# Antibody Fv edits against a bacterial acylneuraminate cytidylyltransferase

Target, bacterial acylneuraminate cytidylyltransferase (possibly one domain of it): MSAQARPKVVGIIQARMGSTRLPGKVLADIEGEPMLVRTFERSRRASSLDDLVIATTDENADAPVAELCQERGYSCFRGHPTDVLDRYYQAAKAVGAEVIVRITADCPLIDPEVVDRTVEAFLEAHPEVDFVANRWPAKRTYPIGLDVEVCSFEALERAWREAPPGYAREHVMPYLFEE

Starting binder, an antibody Fv with heavy chain H: and light chain L:, each numbered sequentially: VH: EVQLVESGGGLIQPGGSLRLSCVVSGFTSSIYTDSWIRQAPGKGLEWVSVILPRDYTFYADSVKGRFTISRDSSQNTLYLQMNSLRAEDTAVYYCARDDEDTTAWGQGTLVTVSS VL: DIQMTQSPSPLSASVGDRVTITCQASQDILSLLNWYQQKPGKAPKLLIHDASSLEAGVPSRFSGSGSGTDFTFTISSLQPEDIATYYCQQGFNLPPTFGGGTKVEIK

Structure prediction before any mutation:
């Protein structure tokens, strides 16, 4: 009966070369493959994701990330160097995402089942809830390093329009998390 | 006990070449970034070059085209090939290795470029 | 390359004084800034990463703050062993770049 397609769910992995502690960490070798590749390949096993995109910056220093994506055939979006919220928003818009799953590039142990459960929790609670995470500060349900955040495109777009400069734009989800 | 020991410094005339070496011992992390940093006498620190995981390299504008960073992971040795040396390259050259938890520096080797 | 402008340099203070060093980046670097300490005749030592996070074993009298282009390093109560030159260093873009340093002396 339901010819109603479920929304397009897109994972977006942010990745940059710059780091104060370990520059180039996203490309570090993890048992023969770059960390970013490990994160991407493990994340794409999540059956809830319709697409998976790597979001990096348009800075020349981040060209190695884009080159890796080209080499491996990964979708890659290059956006704003410092406005991380805008980078996510523009990447999501470009691929027609209706639901966004935020994944960080340094999560090579990401569990596809955790991704799927988090997406399913979101889809079940939406439209009453615009945002779901597996690491709510007052209650954590999963180990550190497996954090997954899910929001609707409408909520991401609202955050993009309304979030003040600074922390909320650098870390993407805090505006939604606190609302 | 992580130790980094630089060698290969010395006195050289302008236009000359030197190759610096840095031998790393006691390091256990498999993921790391290596750097050369220099300090002219009485001056501040200047990041010269970095070599990242998968051997991606970056250089300060002042040394691009003249210096080349490389490493031999099987010997835990970092190199800096310095060509077309100039008086302003005179400095103590440090090697450094970083991972998520540790930043370790060598004690430096002096390079003097003088006619 | 991103320019890092550091002040003051040099600085003289008494034991127990609050010492403040500032660092200004030529462009937005988020919070991706390190603070190093270099004692005379020694290699630099990392004290603070990501603007405000202390390295393990670093005394709590050291602190850092700031984001964007303006950053501050503070020693809440200067000790004799804090005689050193302090450098900021941006980790936003490659290659990293250092500030000019602030030499701290005890009078």
């Amino acid at each position: 009966m339901s010819a109603q397609a479920r929304p397009k769910v897109v994972g977006i992995i942010q990745a940059r070369m710059g780091s104060t502690r370990l520059p180039g960490k996203v490309l570090a070798d993890i048992e023969g493959e770059p960390m970013l590749v490990r994160t991407f390949e493990r994340s794409r096993r999540a059956s809830s994701l319709d697409d998976l995109v790597i979001a990096t910056t348009d800075e020349n220093a981040d060209a190695p990330v884009a080159e890796l994506c080209q080499e491996r055939g990964y979708s890659c979006f290059r956006g704003h160097p410092t406005d991380v919220l805008d980078r996510y928003y523009q990447a999501a818009k470009a691929v027609g995402a209706e639901v966004i799953v935020r994944i960080t590039a340094d999560c090579p142990l990401i569990d596809p089942e955790v991704v799927d459960r988090t997406v399913e929790a979101f889809l079940e609670a939406h439209p009453e809830v615009d945002f779901v995470a597996n690491r709510w500060p007052a209650k954590r349900t999963y180990p550190i390093g497996l954090d997954v955040e899910v929001c609707s495109f409408e909520a991401l777009e609202r955050a993009w329009r309304e979030a003040p400069p600074g922390y909320a734009r650098e870390h993407v989800m805090p505006y939604l998390f606190e609302e | 006990e992580v130790q980094l020991v630089e060698s290969g410094g010395g006195l050289i005339q302008p236009g000359g070449s030197l190759r610096l070496s840095c031998v790393v011992s006691g390091f256990t992390s498999s993921i790391y970034t290596d750097s050369w940093i220099r300090q002219a006498p009485g001056k501040g620190l200047e990041w010269v070059s970095v070599i990242l995981p998968r051997d991606y390299t970056f250089y300060a504008d002042s040394v691009k085209g003249r210096f080349t960073i490389s490493r031999d992971s099987s010997q835990n040795t970092l190199y800096l090939q310095m060509n077309s040396l100039r008086a302003e390259d005179t400095a103590v050259y440090y090697c450094a290795r970083d991972d998520e938890d540790t930043t370790a520096w060598g004690q430096g080797t002096l390079v003097t470029v003088s006619s | 390359d991103i320019q890092m402008t550091q002040s003051p340099s040099p600085l003289s203070a008494s034991v127990g004084d609050r010492v403040t060093i500032t660092c200004q980046a030529s462009q937005d670097i988020l919070s991706l800034l390190n603070w190093y300490q270099q004692k005379p005749g020694k290699a630099p030592k990392l004290l603070i990463h990501d603007a405000s996070s202390l390295e393990a074993g670093v005394p709590s009298r050291f602190s850092g703050s700031g984001s964007g282009t303006d950053f501050t390093f503070t020693i809440s109560s200067l000790q004799p062993e804090d005689i050193a030159t302090y450098y900021c260093q941006q980790g936003f873009n490659l290659p990293p770049t250092f500030g000019g340093g602030t030499k701290v002396e005890i009078k």

Every structure and every binding outcome below was computed by a structure prediction model; none was measured in an assay.

## H:I31Y with H:F58E

After H:I31Y and H:F58E together, the predicted affinity for the target was lower than that of the baseline, here the starting design. H:Ile31, in CDR-H1, had packed on target Leu22 and Ala28, and H:Phe58, in CDR-H2, on target Ala61. Neither replacement could be placed with confidence. Glutamate probably suited the Ala61 contact poorly, since it put a charge where a greasy ring had been, but the mutant doesn't show how the loss was shared. The starting design remained the baseline.

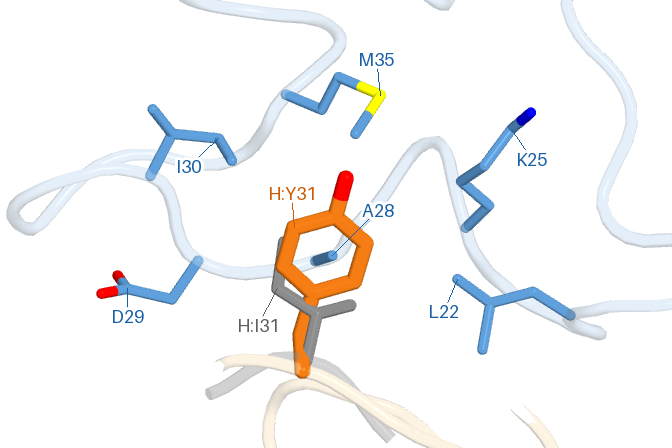
H:I31Y near target Leu22, Ala28, Ile30 and Met35, with the old side chain in gray, the new one in orange and the target's residues in blue. The close-ups each come from a single predicted structure, whose polar contacts are dashed; the discussion ignores those that don't recur across predictions.

## L:G91S

If L:G91S were made, binding to the target would probably be compromised. L:Gly91 sits in CDR-L3, where its backbone hydrogen-bonded to the backbone of target Ser19. The model gave no reliable placement for the serine that replaced it. Glycine has no side chain, so even a small one may have disturbed this close approach. The baseline did not change.

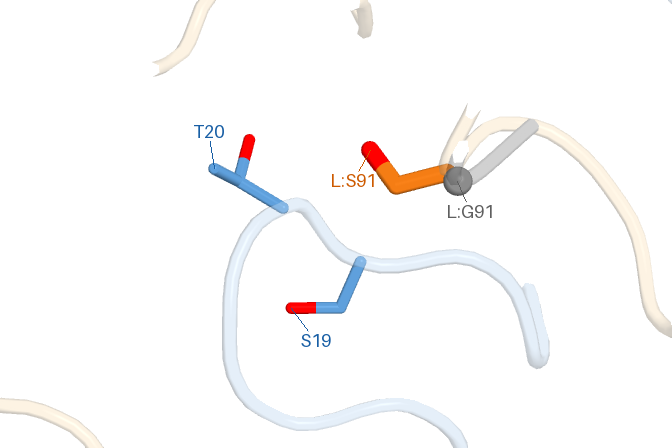
L:G91S beside target Ser19 and Thr20.

## H:P53Y

H:P53Y likely favored complex formation, by a plain margin in the prediction. H:Pro53, in CDR-H2, had packed on target Gly24 and Ala28. H:Tyr53 instead formed a backbone-to-backbone hydrogen bond with target Leu27 and packed on Asp29, Gly32, Glu33 and Pro34. Nearby, H:Ile31 exchanged Ala28 for Ile30 and Met35, H:Leu52 exchanged Pro23 for Leu27, and H:Thr33 lost its packing on Pro23. The large aromatic side chain probably helped by covering more of the target than proline could. This mutant became the new baseline, and H:P53Y was carried forward.

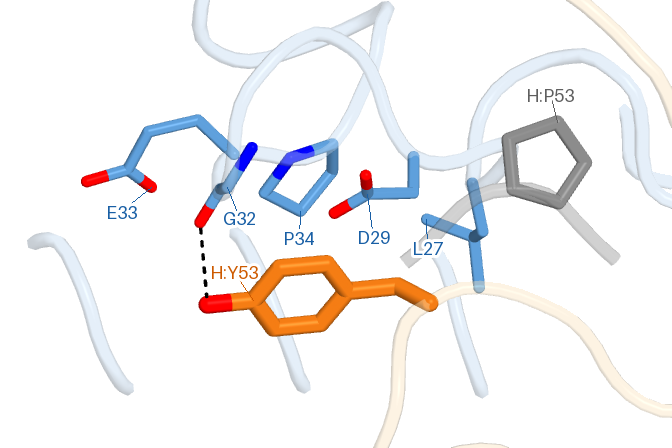
H:P53Y beside target Leu27, Asp29, Gly32, Glu33 and Pro34, with the old binder laid onto the new pose.

## L:L32E

Under L:L32E, predicted affinity for the target went down. L:Leu32, in CDR-L1, had packed on target Thr20. The glutamate kept that contact and added a salt bridge with target Arg16, so the local picture looked better than the outcome. On the heavy chain, H:Ile31 lost Met35, while H:Leu52 gave up Gly24 and Leu27 for Pro23. H:Thr33 also gained Pro23, and H:Tyr53 gained Gly24. Those heavy-chain losses may have outweighed the new salt bridge, though the contacts don't settle it. The H:P53Y design stayed the baseline.

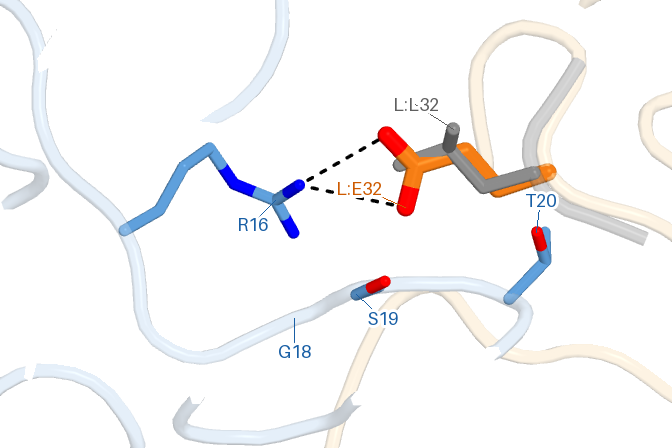
L:L32E near target Arg16, Gly18, Ser19 and Thr20.

## L:L32Y

The L:L32Y variant should bind the target about as well as the baseline, according to the prediction. Where L:Leu32 had packed on target Thr20 alone, L:Tyr32 spread over Gly18, Ser19 and Thr20, and L:His49 gained packing on target Arg21. None of this bought a better outcome. The position seems to accept an uncharged aromatic side chain as readily as leucine. The baseline kept its leucine.

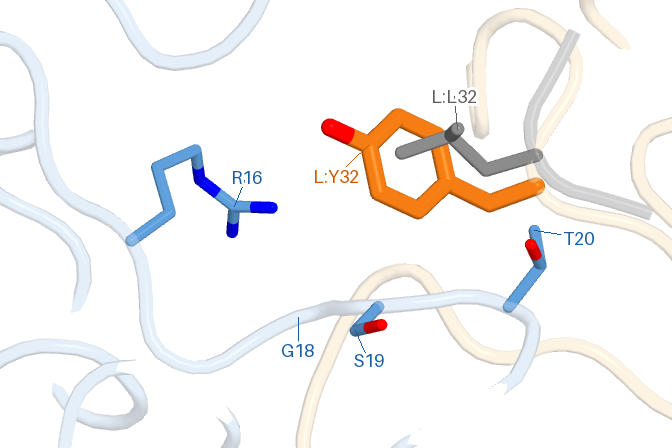
L:L32Y near target Arg16, Gly18, Ser19 and Thr20.

## H:Y53I with L:L32N

After H:Y53I and L:L32N together, the predicted affinity for the target was far lower. H:Ile53 packed only on target Ala28, losing the tyrosine's backbone hydrogen bond with Leu27 and its packing on Asp29, Gly32, Glu33 and Pro34. L:Asn32 replaced the leucine's packing on Thr20 with a hydrogen bond to the same residue. Isoleucine was probably too small to cover the tyrosine's surface, but the two edits were not separated. Neither was carried forward.

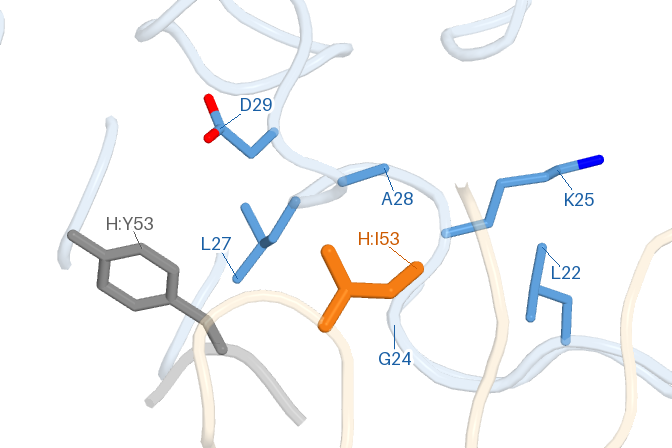
H:Y53I near target Leu22, Gly24, Lys25, Leu27, Ala28 and Asp29, with the old binder laid onto the new pose.

## H:L52F

If H:L52F were made, binding would probably be compromised. H:Leu52, in CDR-H2, packed on target Gly24 and Leu27. The phenylalanine held both contacts and added Met17, but H:Phe58 then lost its own packing on Met17. The larger ring may simply have taken over a surface that was already covered, which would explain why an extra contact brought no gain. Leucine stayed in the baseline.

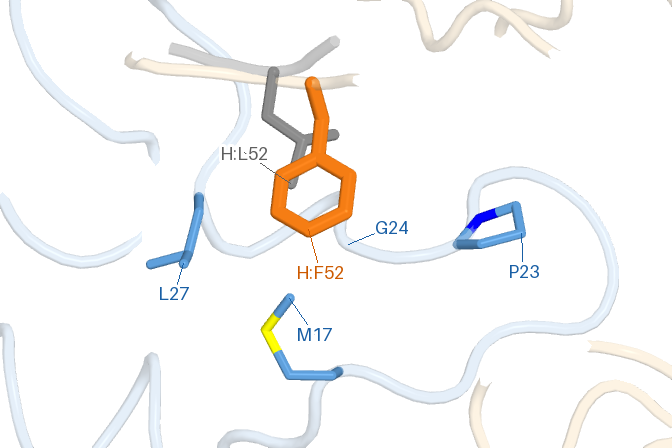
H:L52F beside target Met17, Pro23, Gly24 and Leu27.

## H:Y53L with L:L94N

H:Y53L and L:L94N together likely disfavored complex formation, and by a large margin. H:Tyr53 brought its backbone bond to target Leu27 and its packing on Asp29, Gly32, Glu33 and Pro34; L:Leu94, in CDR-L3, packed on target Met17. The model placed neither new side chain confidently. Polar asparagine was probably a poor match for greasy Met17, and leucine lacks tyrosine's ring, yet the loss can't be assigned to either edit. The baseline stood.

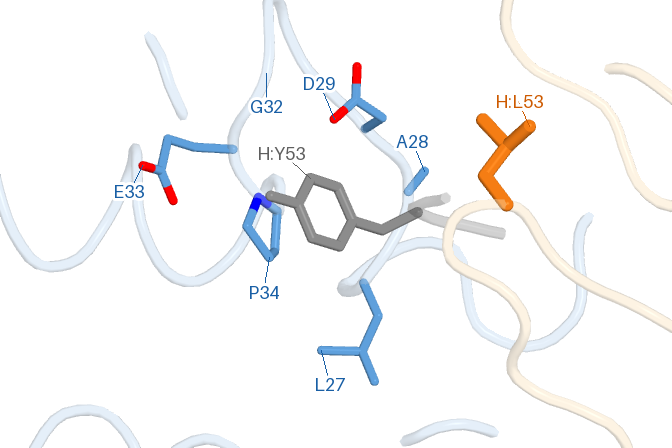
H:Y53L near target Leu27, Ala28, Asp29, Gly32, Glu33 and Pro34.

## H:Y53F

Under H:Y53F, predicted affinity for the target went down sharply. This mutant removed only the tyrosine's hydroxyl, yet the modelled contacts shifted widely. H:Phe53 packed on target Gly24, Lys25, Leu27 and Ala28, and lost the backbone hydrogen bond with Leu27 along with Asp29, Gly32, Glu33 and Pro34. H:Ile31 lost Ile30 and Met35, and H:Leu52 exchanged Gly24 for Pro23. H:Arg54 gained packing on Leu27 and a salt bridge with Glu71, which did not make up the difference. An aromatic ring alone was evidently not enough here, so the polar hydroxyl probably mattered. Tyrosine was retained.

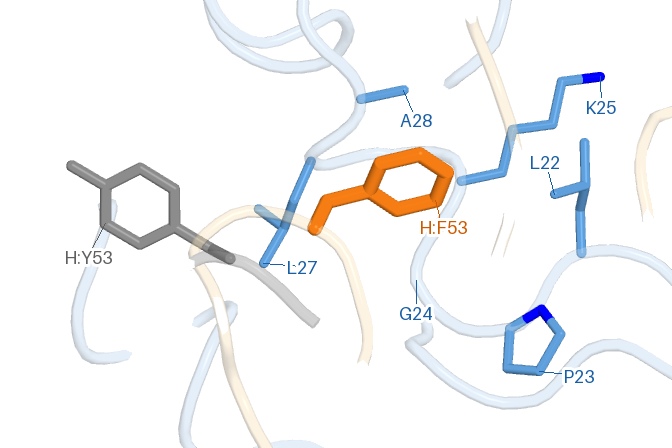
H:Y53F near target Leu22, Pro23, Gly24, Lys25, Leu27 and Ala28, with the old binder laid onto the new pose.

## L:L32A with L:L94I

The variant with L:L32A and L:L94I should bind the target much less tightly than the baseline, by prediction. L:Leu32 had packed on target Thr20 and L:Leu94 on target Met17; neither replacement was confidently placed. Alanine probably left too little side chain to fill in for leucine at position 32. Isoleucine is as greasy as leucine and differs only in shape, so its share of the loss is unclear. Both leucines stayed.

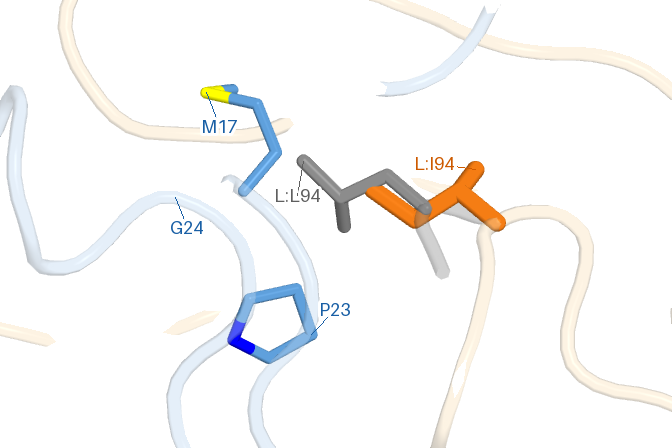
L:L94I near target Met17, Pro23 and Gly24.

## H:I31T with L:L32E

After H:I31T and L:L32E together, the predicted affinity for the target was far lower. H:Thr31 packed on target Leu22 and lost the isoleucine's contacts with Ile30 and Met35. L:Glu32 again bridged to Arg16 and kept Thr20. Elsewhere, H:Tyr53 lost its backbone bond to Leu27 while gaining Ala28, H:Leu52 lost Leu27, and L:Asn93 lost a hydrogen bond to Arg16. L:L32E alone had given a smaller predicted loss, so the smaller, more polar threonine probably added to it. The baseline was unchanged.

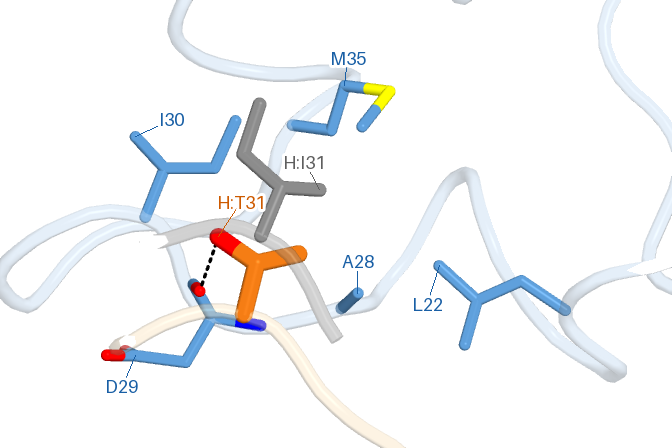
H:I31T near target Leu22, Ala28, Asp29, Ile30 and Met35.

## L:D50S

If L:D50S were made, binding would probably be untouched. L:Asp50, in CDR-L2, both hydrogen-bonded to and packed on target Thr20. Serine kept the hydrogen bond but not the packing, and L:His49 gained packing on target Arg21. Both side chains are small and polar, which probably explains the tolerance; a negative charge doesn't appear to be needed. With no predicted gain, aspartate stayed.

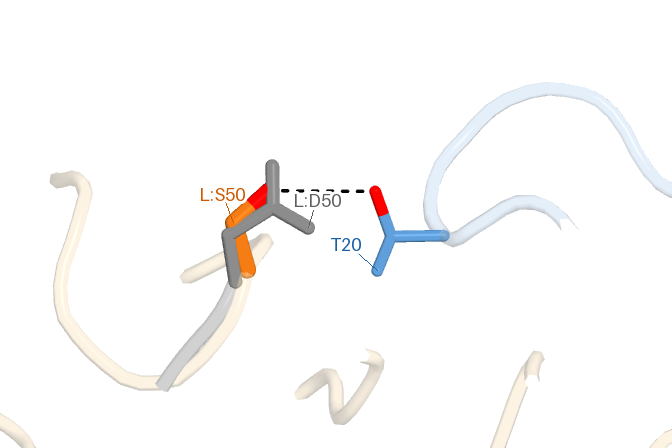
L:D50S beside target Thr20.

## L:F92L

L:F92L likely disfavored complex formation, again by a large margin. L:Phe92, in CDR-L3, made a backbone hydrogen bond to target Arg16 and packed on Arg16, Pro81 and Thr82. Leucine preserved all of this except Pro81. On the heavy chain, H:Ile31 lost Met35, H:Leu52 lost Leu27, and H:Tyr53 gave up its backbone bond to Leu27 while gaining Ala28. The smaller, non-aromatic side chain was probably a weaker anchor for this end of the interface. Phenylalanine stayed in the baseline.

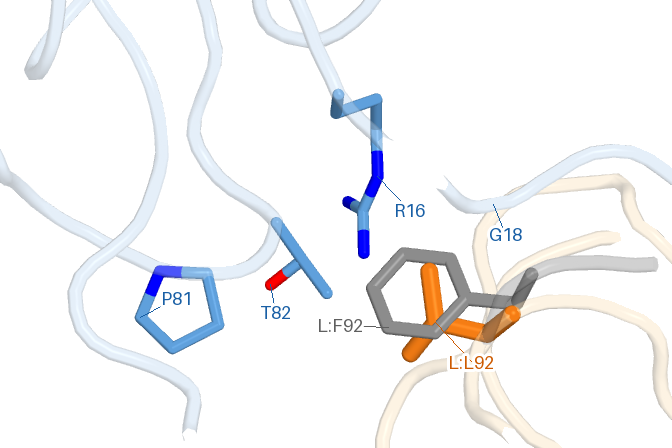
L:F92L beside target Arg16, Gly18, Pro81 and Thr82.

## H:E100Y with H:T102Y

Under H:E100Y and H:T102Y together, predicted affinity for the target held steady. H:Glu100, in CDR-H3, made a backbone hydrogen bond to target Arg21 and a salt bridge with Lys25, but lay close to the like charge of Asp106. H:Tyr100 kept the backbone bond and packed on Lys25, Met35 and Asp106. Position 102 had only marginal contact with Arg21 before and after. H:Ile31 lost Met35, and L:His49 gained Arg21. Aromatic packing may have offset the lost salt bridge. Neither edit was adopted.

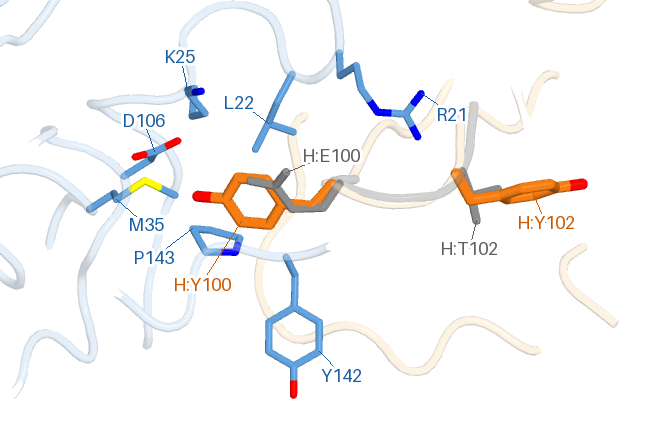
H:E100Y and H:T102Y near target Arg21, Leu22, Lys25, Met35, Asp106, Tyr142 and Pro143.

## H:F58L with H:D101L

The variant with H:F58L and H:D101L should bind the target more tightly than the baseline, by a plain predicted margin. H:Phe58 had packed on target Met17 and Pro64, whereas H:Leu58 made only slight contact with Met17. In CDR-H3, H:Asp101 had been at the margin of Arg21; H:Leu101 made a backbone hydrogen bond to it. H:Glu100 also gained packing on Lys25, and L:His49 on Arg21. The firmer CDR-H3 contacts may account for the gain, but the edits were never tested apart. Both were carried forward with H:P53Y as the new baseline.

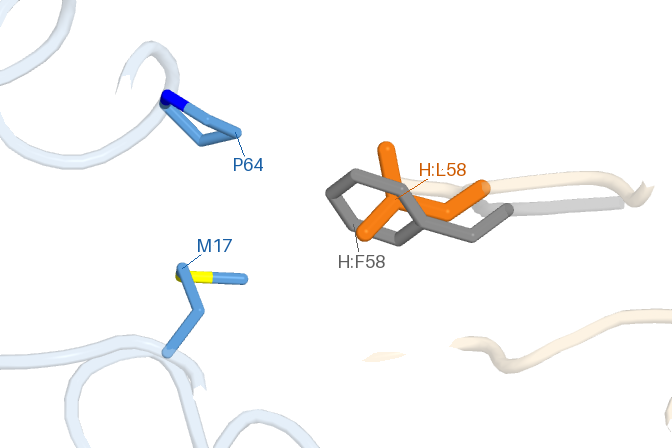
H:F58L beside target Met17 and Pro64.

## H:D98A with L:N93D

After H:D98A and L:N93D together, the predicted affinity for the target was lower. H:Asp98, in CDR-H3, had packed on target Leu22 and Pro23; alanine left only faint contact with Arg21 and Leu22. L:Asn93, in CDR-L3, had hydrogen-bonded to Arg16 and Glu59 while packing on Ala61. Aspartate kept Ala61 and formed a salt bridge with Arg16, but sat near the like charges of Glu59 and Asp62. That repulsion probably cost something, as might the shorter side chain at 98; their shares are unknown. The baseline held.

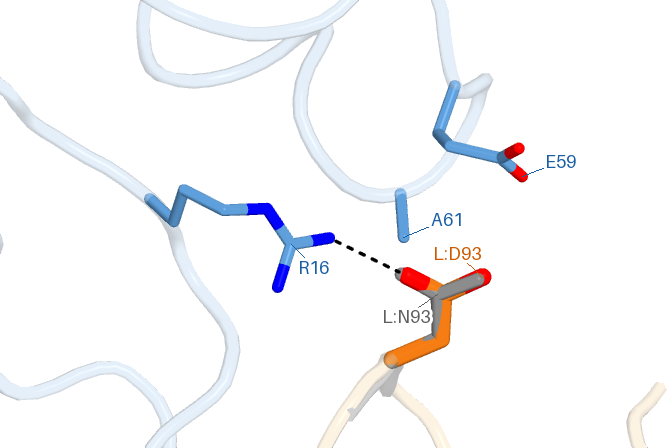
L:N93D near target Arg16, Glu59 and Ala61.

## The best design

The best design carried H:P53Y, H:F58L and H:D101L, and was predicted to bind far better than the start.

Final binder: VH: EVQLVESGGGLIQPGGSLRLSCVVSGFTSSIYTDSWIRQAPGKGLEWVSVILYRDYTLYADSVKGRFTISRDSSQNTLYLQMNSLRAEDTAVYYCARDDELTTAWGQGTLVTVSS VL: DIQMTQSPSPLSASVGDRVTITCQASQDILSLLNWYQQKPGKAPKLLIHDASSLEAGVPSRFSGSGSGTDFTFTISSLQPEDIATYYCQQGFNLPPTFGGGTKVEIK

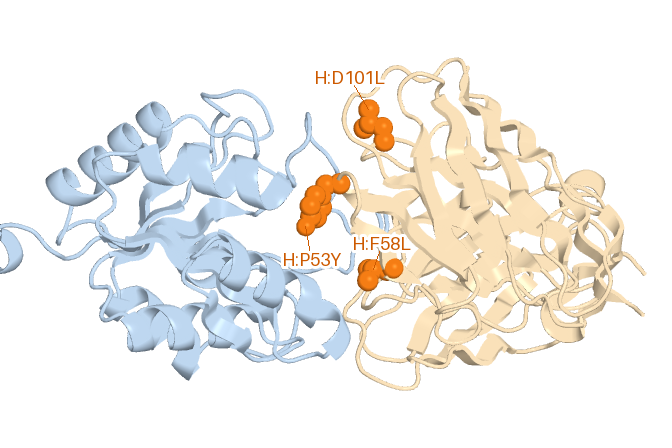
The whole final complex, with the target in pale blue, the binder in pale orange, and the side chains that differ from the start as orange spheres.

## What this target wants from a binder

The predictions favor a heavy chain built around tyrosine at H:53, set against target Leu27, Asp29 and Pro34. Phenylalanine alone was predicted to be far worse, and isoleucine and leucine also fared badly, though each came with a second edit. Beside it, leucine at H:52 was favored over phenylalanine. Isoleucine at H:31 suits the greasy patch of Ile30 and Met35, although its replacements were only tried in pairs.

On the light chain, phenylalanine at L:92 is the clearest need, packing on Arg16, Pro81 and Thr82, and glycine at L:91 should be left alone. L:32 wants leucine or tyrosine rather than glutamate, even though glutamate can reach Arg16. L:50 needs only a small polar side chain that can hydrogen-bond to Thr20. Leucine at L:94, against Met17, and asparagine at L:93, between Arg16 and Glu59, look worth keeping, with less certainty because their edits came in pairs.

In CDR-H3, H:100 appears to tolerate glutamate or tyrosine near Lys25, and leucine at H:101 belongs to a favorable pair. Aspartate at H:98 is best kept until alanine is tested alone. At H:58, leucine came with a predicted gain and glutamate with a loss, both in pairs, which hints that a greasy side chain is safer there.

What to avoid is added negative charge near Glu59 and Asp62, trimming the large side chains at H:53 and L:92, and trusting a new salt bridge or extra packing on its own: several mutants gained such contacts and were still predicted to bind no better, or worse.